Scientist: A phenylalanine sits in a loop of our target, a Pseudomonas carrier domain-containing protein, beside a hydrophobic stretch of helix that a minibinder is modeled against.

The target sequence is MPTRADIDSVVNQSLAESIASQSSDLSVDDMSKVTIYGVDGLFDSLQLVTLMMRIEELIADKYDLSVSLTSDRAISRKVSPFQNPSTLVEFIMEEIPALEVS

The starting binder, 87 residues long, is SEEEEAEETALEIVLRAHGDEGLARTLRRLFRLADEAAEEGMSDEEFIREAARIMEEEGAPEEEAEQLNELFMRRLLRLRRRRKAAQ

The two are predicted to dock like this:
């Protein structure tokens, strides 16, 4: 079962891959401070969708888990789960009901 | 109702909040199409044709439509693989 640290690693891997393909100025040094999507976000809407689908694929491949980041869950939140890496990791952890918690 | 998915996804909500309502509608339809295609055994050619119809109806720009086609073909292939493995 993936831990929170495992999910954090998947998210950071996916972000690094996407940023590298964009020729971004963003340094990998401080990925935790990146705004992914939204005001001043690095990703446009289609890039966000691509990132979400990639993360689903990685989780399925590595852990044989089906996580739906793109199709099923509406979450009432003041801050978008896609705003930065930490909120995204928390969102993913909530979508995997058997993770760590049990 | 036709929007039988009872809740908007988190992704759809943020896209609409940022003015990308057209993309949000397109994605909802493409996700539904991919699920149906995998479940019902739709051919690649039929899927591509239906996806193109959806994107044309929603007014997707040509470059966006090309990227969505690639993304959703990859998703369909994965859904087919997962269903086959579960049998």
């Amino acid at each position: 079962m993936p831990t929170r640290a495992d999910i954090d690693s998947v998210v950071n891997q996916s972000l690094a891959e996407s940023i590298a393909s964009q020729s971004s100025d963003l340094s990998v040094d401080d990925m935790s401070k990146v705004t992914i999507y939204g005001v001043d976000g690095l990703f446009d809407s289609l890039q966000l969708v691509t990132l979400m689908m990639r993360i689903e694929e990685l989780i399925a491949d590595k852990y044989d888990l089906s996580v739906s980041l793109t199709s099923d869950r509406a979450i009432s939140r003041k801050v978008s789960p896609f705003q930065n890496p930490s909120t995204l990791v928390e969102f993913i952890m909530e979508e995997i009901p058997a993770l760590e918690v049990s | 109702s036709e929007e039988e998915e009872a809740e908007e996804t988190a992704l759809e909500i943020v896209l609409r909040a940022h003015g990308d309502e057209g993309l949000a509608r397109t994605l909802r339809r493409l996700f539904r199409l991919a699920d149906e295609a995998a479940e019902e055994g739709m051919s690649d050619e039929e899927f591509i044709r239906e996806a193109a119809r959806i994107m044309e109806e929603e007014g997707a720009p040509e470059e966006e439509a090309e990227q969505l086609n690639e993304l959703f073909m990859r998703r369909l292939l994965r859904l087919r693989r997962r269903r086959k493995a579960a049998q």

Colleague: That is target Phe82. All the structures and outcomes here are computed rather than measured, so read every effect on binding as a prediction.

Scientist: The first trial is Val14Gln, in the binder's first helix. Is binding increased, decreased or unchanged?

Colleague: Predicted about unchanged, so the start remains the working design. Glutamine keeps valine's contacts with target Tyr37 and Phe82 and adds a hydrogen bond to target Ser80. Losses elsewhere, including binder Glu8's backbone hydrogen bond with target Ala74, may offset that.

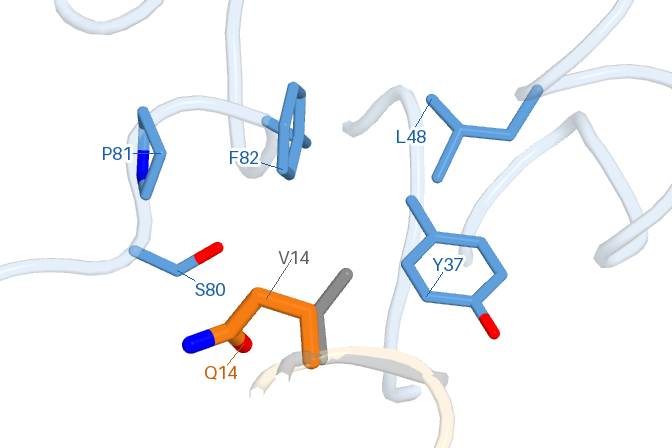
Val14Gln, with the old side chain gray, the new one orange, and target residues including Tyr37, Ser80 and Phe82 blue. Throughout, dashed lines are the polar contacts of just the one model drawn; the text goes by what most predictions agree on, which may be fewer bonds.

Scientist: Gain, loss or no change from Thr9Glu with Val14Ile?

Colleague: A predicted loss. Binder position 9, in the loop before the first helix, stops touching target Asp72, perhaps through charge repulsion. Isoleucine reaches target Ile75, while binder Ala10 leaves target Phe82 and Phe91. Either substitution could be responsible.

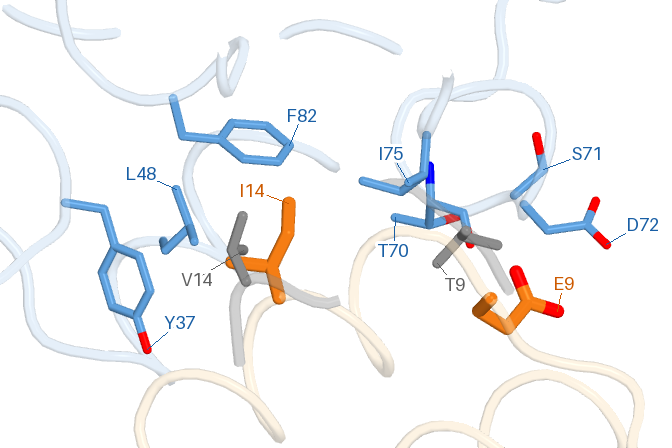
Thr9Glu and Val14Ile with target Tyr37, Asp72, Ile75 and Phe82.

Scientist: Arg74Trp, in the fourth helix: good idea or bad idea?

Colleague: Bad idea by the prediction; binding drops. Tryptophan still lies against target Glu57 but cannot replace arginine's salt bridge to it, which suggests the charge matters.

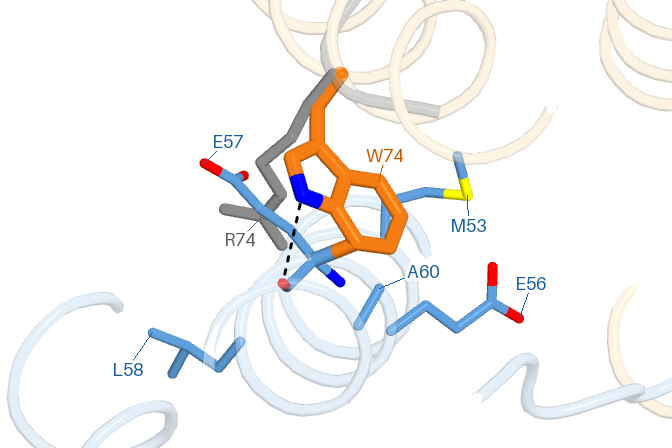
Arg74Trp near target Glu57, with the old binder laid onto the new pose.

Scientist: Is the Thr9Ser variant predicted to be the better binder?

Colleague: No, predicted comparable, and it isn't kept. Threonine touches target Thr70, Ser71 and Asp72. Serine retains the Ser71 contact and hydrogen-bonds to Thr70's backbone, apparently an even trade.

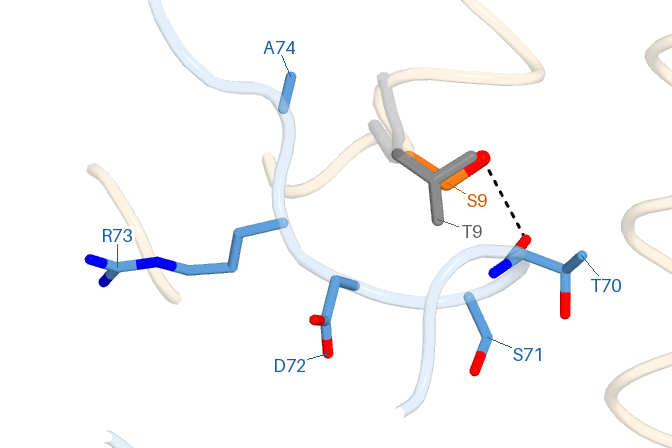
Thr9Ser with target Thr70, Ser71 and Asp72.

Scientist: How would you classify Leu11Gly with Leu23Ala?

Colleague: Predicted binding is greatly decreased. In the working design, Leu11 nestles among target Leu48, Val49, Thr70 and Phe82, and the second helix's Leu23 meets target Ser45. The variant cannot be placed reliably on the target. Lost hydrophobic bulk and glycine's tendency to loosen helices are plausible causes, though neither substitution is isolated.

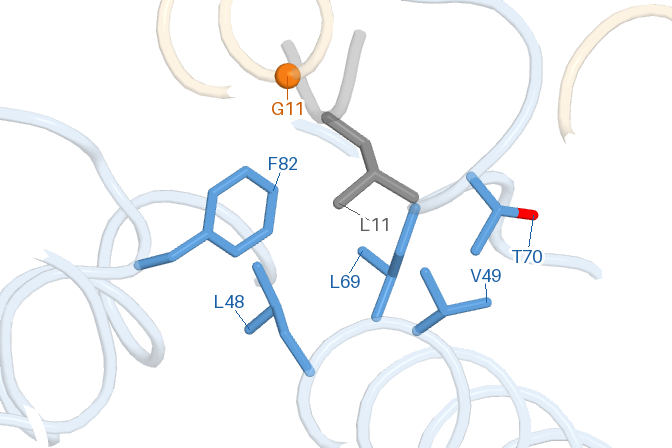
Leu11Gly among target Leu48, Val49, Thr70 and Phe82, with the variant laid onto the earlier pose.

Scientist: Gain, loss or no change from Glu7Trp with Leu68Val?

Colleague: A computed loss. In the binder's opening loop, glutamate only grazes target Asp72, whereas tryptophan rests on target Ile75. In the fourth helix, the shorter valine gives up most of leucine's contact with target Leu46, which may outweigh the addition.

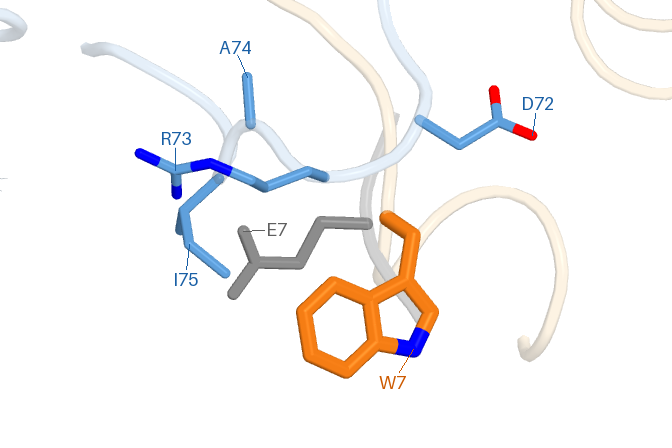
Glu7Trp with target Asp72, Arg73 and Ile75.

Scientist: Is Arg82Lys a good idea or a bad one?

Colleague: Neither, really; modeled binding holds steady, and arginine stays. Lysine loses the salt bridge to target Asp64, so that pairing, far along the fourth helix, looks dispensable.

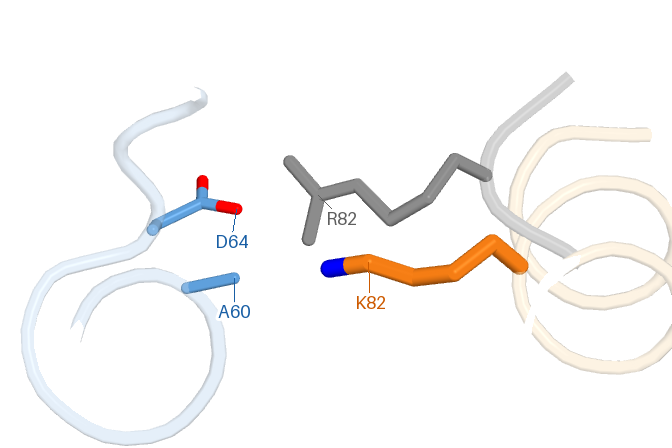
Arg82Lys with target Ala60 and Asp64.

Scientist: Does His18Asn make a better binder?

Colleague: No, it is predicted comparable and isn't carried forward. This first-helix position keeps target Tyr37 but loses Gly38. Histidine's ring seems unnecessary for staying against the tyrosine.

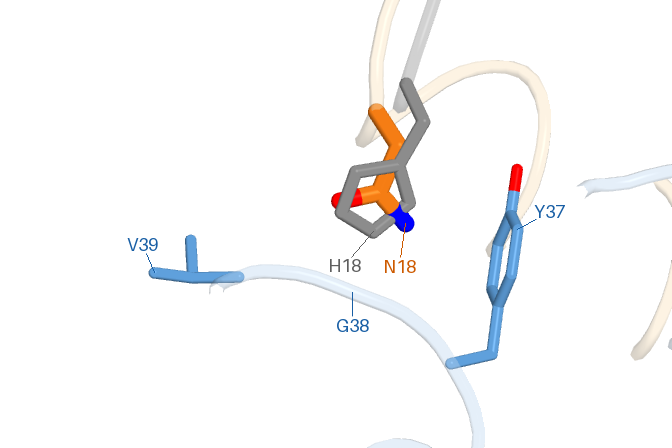
His18Asn with target Tyr37, Gly38 and Val39.

Scientist: Classify Glu5His with Val14Phe: is binding increased, decreased or unchanged?

Colleague: Decreased, in the prediction. Binder loop position 5 has no lasting target contact either way. Phenylalanine keeps target Tyr37 and Phe82 and reaches Ser80, while binder Glu8 and Ile13 lose target Ala74. Val14Gln loses those too without a penalty, so the contacts don't explain this result.

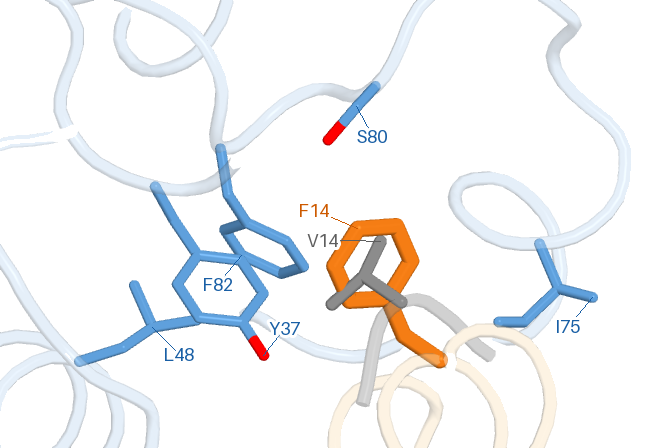
Val14Phe with target Tyr37, Ser80 and Phe82.

Scientist: Gain, loss or no change from Leu27Ala with Phe31Tyr?

Colleague: An expected loss. Both sit in the binder's second helix. Alanine no longer reaches target Val49, and tyrosine keeps target Thr70 but drops Met53. Poorer coverage of that hydrophobic surface is a likely cost of the pair.

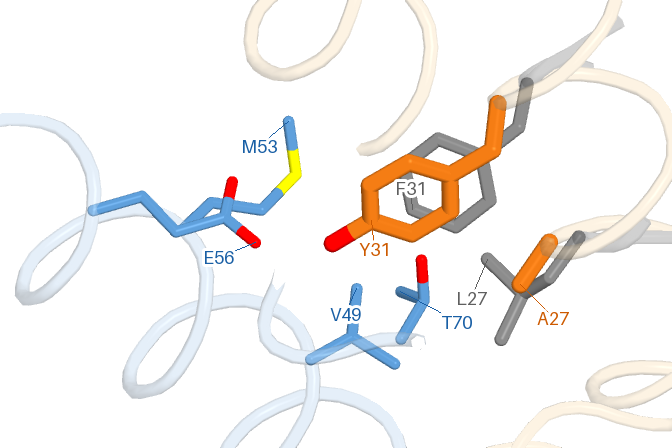
Leu27Ala and Phe31Tyr with target Val49, Met53 and Thr70.

Scientist: Leu23Tyr with Leu68Trp: good idea or bad?

Colleague: Bad idea; predicted binding falls. Tyrosine still meets target Ser45, and tryptophan adds target Val49 to the existing Leu46 contact. The contacts give no clear cause, though rigid rings may fit less comfortably than leucines.

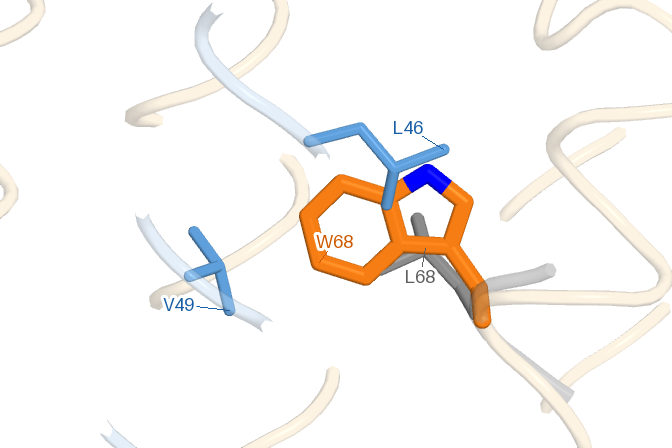
Leu68Trp with target Leu46 and Val49.

Scientist: Is Thr9Leu predicted to bind better?

Colleague: No, predicted worse. Leucine touches target Thr70, Ser71 and Asp72 just as threonine does. Since serine is tolerated, I infer that this polar loop prefers a small, hydroxyl-bearing neighbor.

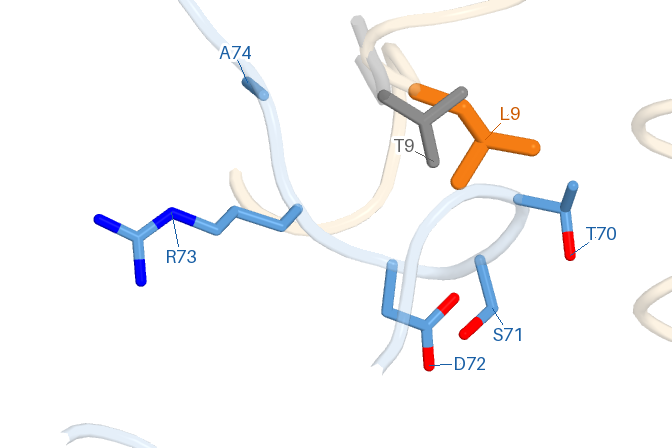
Thr9Leu with target Thr70, Ser71 and Asp72.

Scientist: Does Phe31Trp increase binding, decrease it or leave it unchanged?

Colleague: Modeled binding is about unchanged, so phenylalanine stays. Tryptophan gives up target Met53, but its ring NH can donate a hydrogen bond, and the one it forms with target Thr70 may compensate.

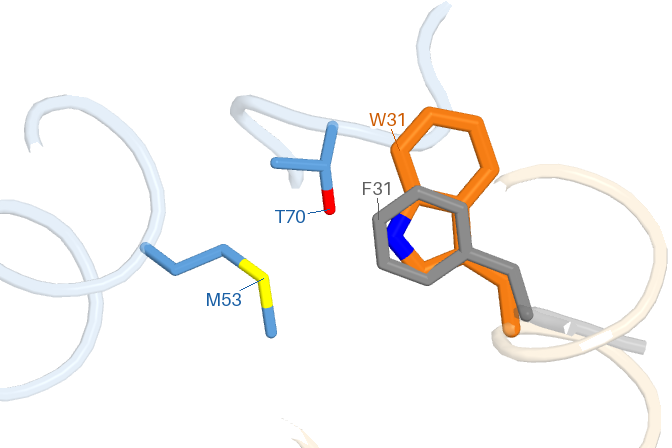
Phe31Trp with target Met53 and Thr70.

Scientist: Gain, loss or no change from Ala10Ser?

Colleague: A predicted gain, and this becomes the working design. At the start of the first helix, alanine touches target Phe82 and Phe91. Serine keeps Phe82 and hydrogen-bonds to target Asp72. It probably helps by giving the carboxylate a partner while adding little bulk.

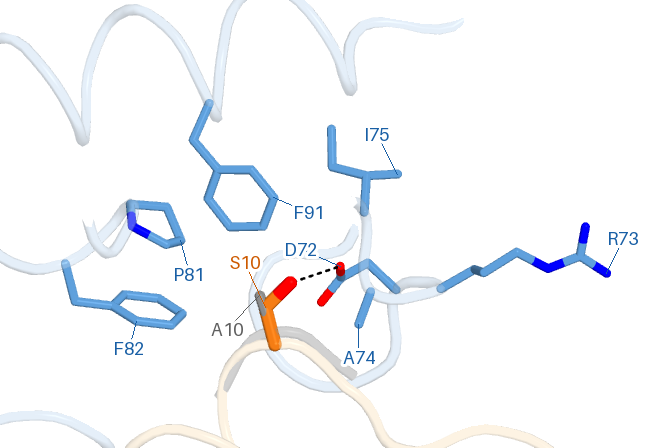
Ala10Ser with target Asp72, Phe82 and Phe91.

Scientist: On that background, is Thr9Leu with His18Leu a good idea or a bad one?

Colleague: A bad one; computed binding drops. Binder Leu18 keeps target Tyr37 and adds Gly38, but binder position 9 moves from target Ser71 to Ile75, Ser80 and Pro81. Binder Ser10 loses both target Asp72 and Phe82, so the rearrangement may undo its benefit.

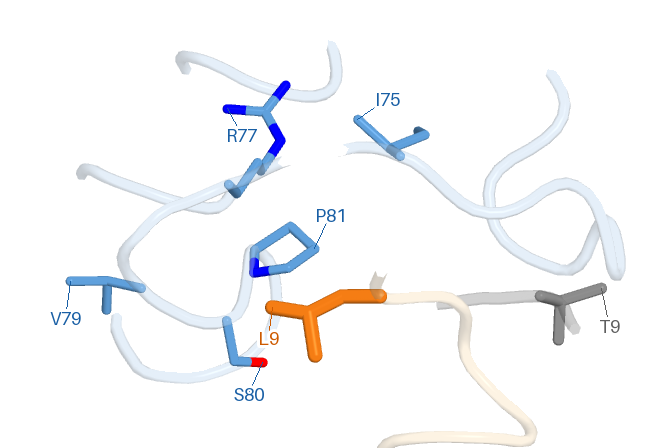
Thr9Leu near target Ile75, Ser80 and Pro81, with the old binder laid onto the new pose.

Scientist: Is the Ser10Ile variant the better binder?

Colleague: No, predicted worse. Isoleucine touches target Pro81 and Phe91 as well as Phe82, and its backbone bonds to target Asp72's backbone. It has no hydroxyl, though, and the extra hydrophobic contact apparently cannot replace serine's hydrogen bond.

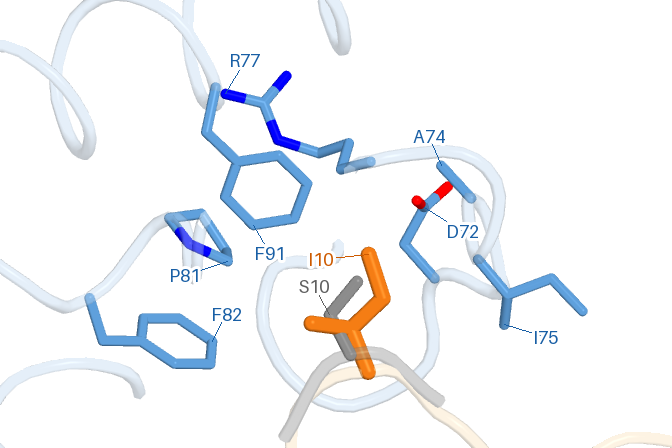
Ser10Ile with target Asp72, Pro81, Phe82 and Phe91.

Scientist: How do you classify Gln67Arg?

Colleague: Predicted binding is essentially unchanged, and glutamine stays. Either side chain leans from the fourth helix onto target Leu46, and the added charge finds no salt bridge with the target.

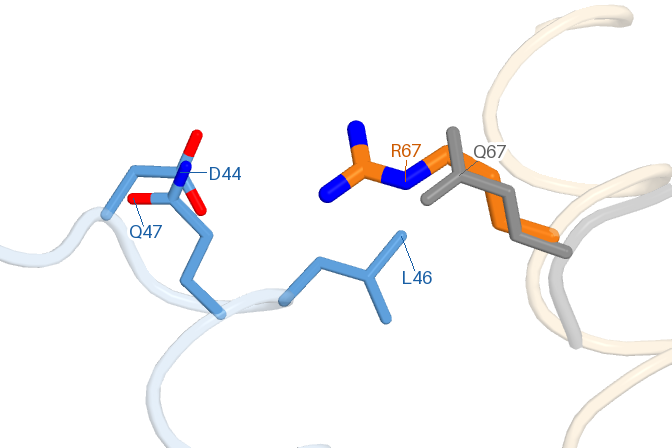
Gln67Arg with target Asp44, Leu46 and Gln47.

Scientist: Gain, loss or no change from Thr9Ser with His18Asn?

Colleague: A predicted gain, so both join Ser10 in the working design. Serine keeps threonine's contact with target Ser71. Asparagine stays against target Tyr37 and adds a hydrogen bond to it, a plausible benefit. Each substitution alone is about neutral in the starting design, so the gain could depend on their pairing or on binder Ser10.

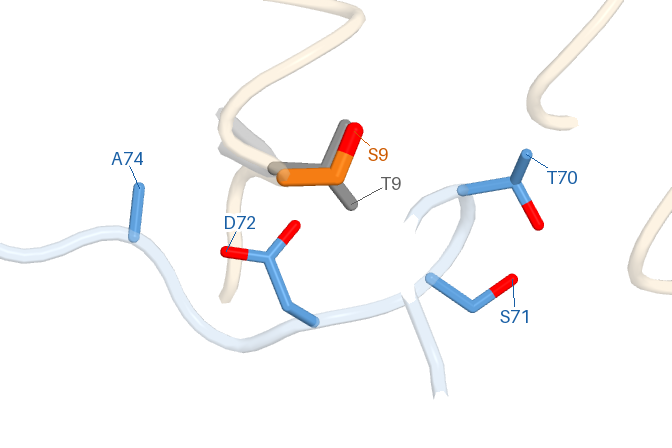
Thr9Ser with target Thr70, Ser71, Asp72 and Ala74.

Scientist: Glu7Pro with Ile48Leu: good idea or bad?

Colleague: Neither; expected binding holds steady, and the pair isn't kept. Proline only brushes target Arg73, losing glutamate's salt bridge, which suggests that bridge is not essential. Binder position 48, in the third helix, has no persistent target contact before or after.

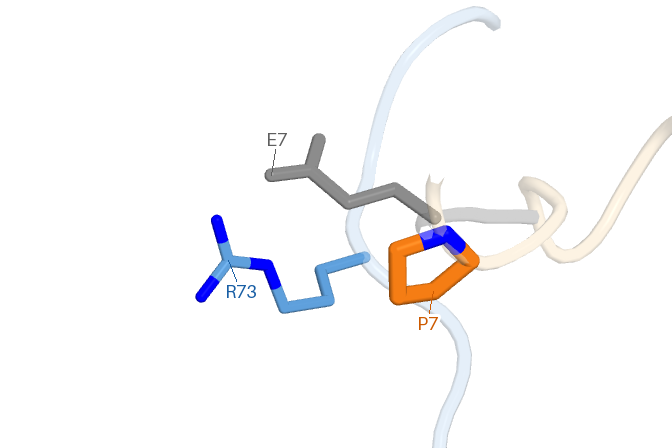
Glu7Pro with target Arg73.

Scientist: Which design is best overall?

Colleague: The one carrying Thr9Ser, Ala10Ser and His18Asn. It is predicted to bind far better than the start, with a confidently modeled interface.

Its sequence is SEEEEAEESSLEIVLRANGDEGLARTLRRLFRLADEAAEEGMSDEEFIREAARIMEEEGAPEEEAEQLNELFMRRLLRLRRRRKAAQ

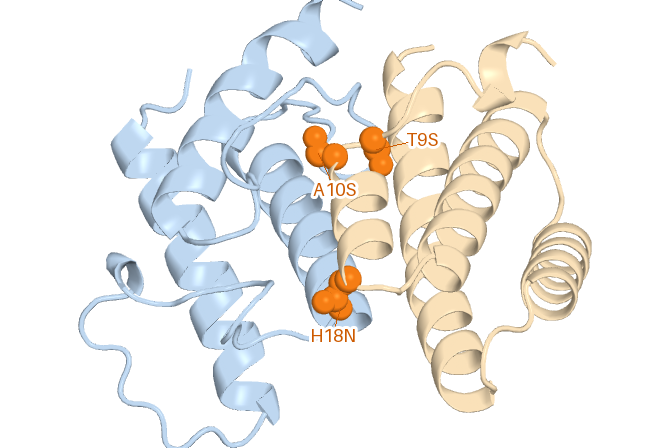
The whole final complex, with the target pale blue, the binder pale orange, and Thr9Ser, Ala10Ser and His18Asn as orange spheres.

Scientist: So what does this target want from a binder?

Colleague: The predictions favor a hydrophobic center edged with small polar side chains. Binder Leu11 sits among target Leu48, Val49 and Phe82, and binder Val14 meets target Tyr37 and Phe82. Binder Leu27, Phe31, Leu68 and Leu71 cover the target helix bearing Leu46, Val49 and Met53. Facing the target's loops, the binder does best with Ser10 bonding to target Asp72, Ser9 beside target Ser71, and Asn18 bonding to target Tyr37. Binder Arg74, Arg75 and Arg78 pair with target Glu57, Glu56 and Asp61 respectively, though only Arg74 is probed by a trial.

The predictions argue against large hydrophobic residues at binder positions 9 and 10, and against trading Arg74's charge for an aromatic ring. Paired substitutions also caution against shrinking the binder's interface leucines or swapping them for aromatics. Touching more of this target does not by itself improve predicted binding.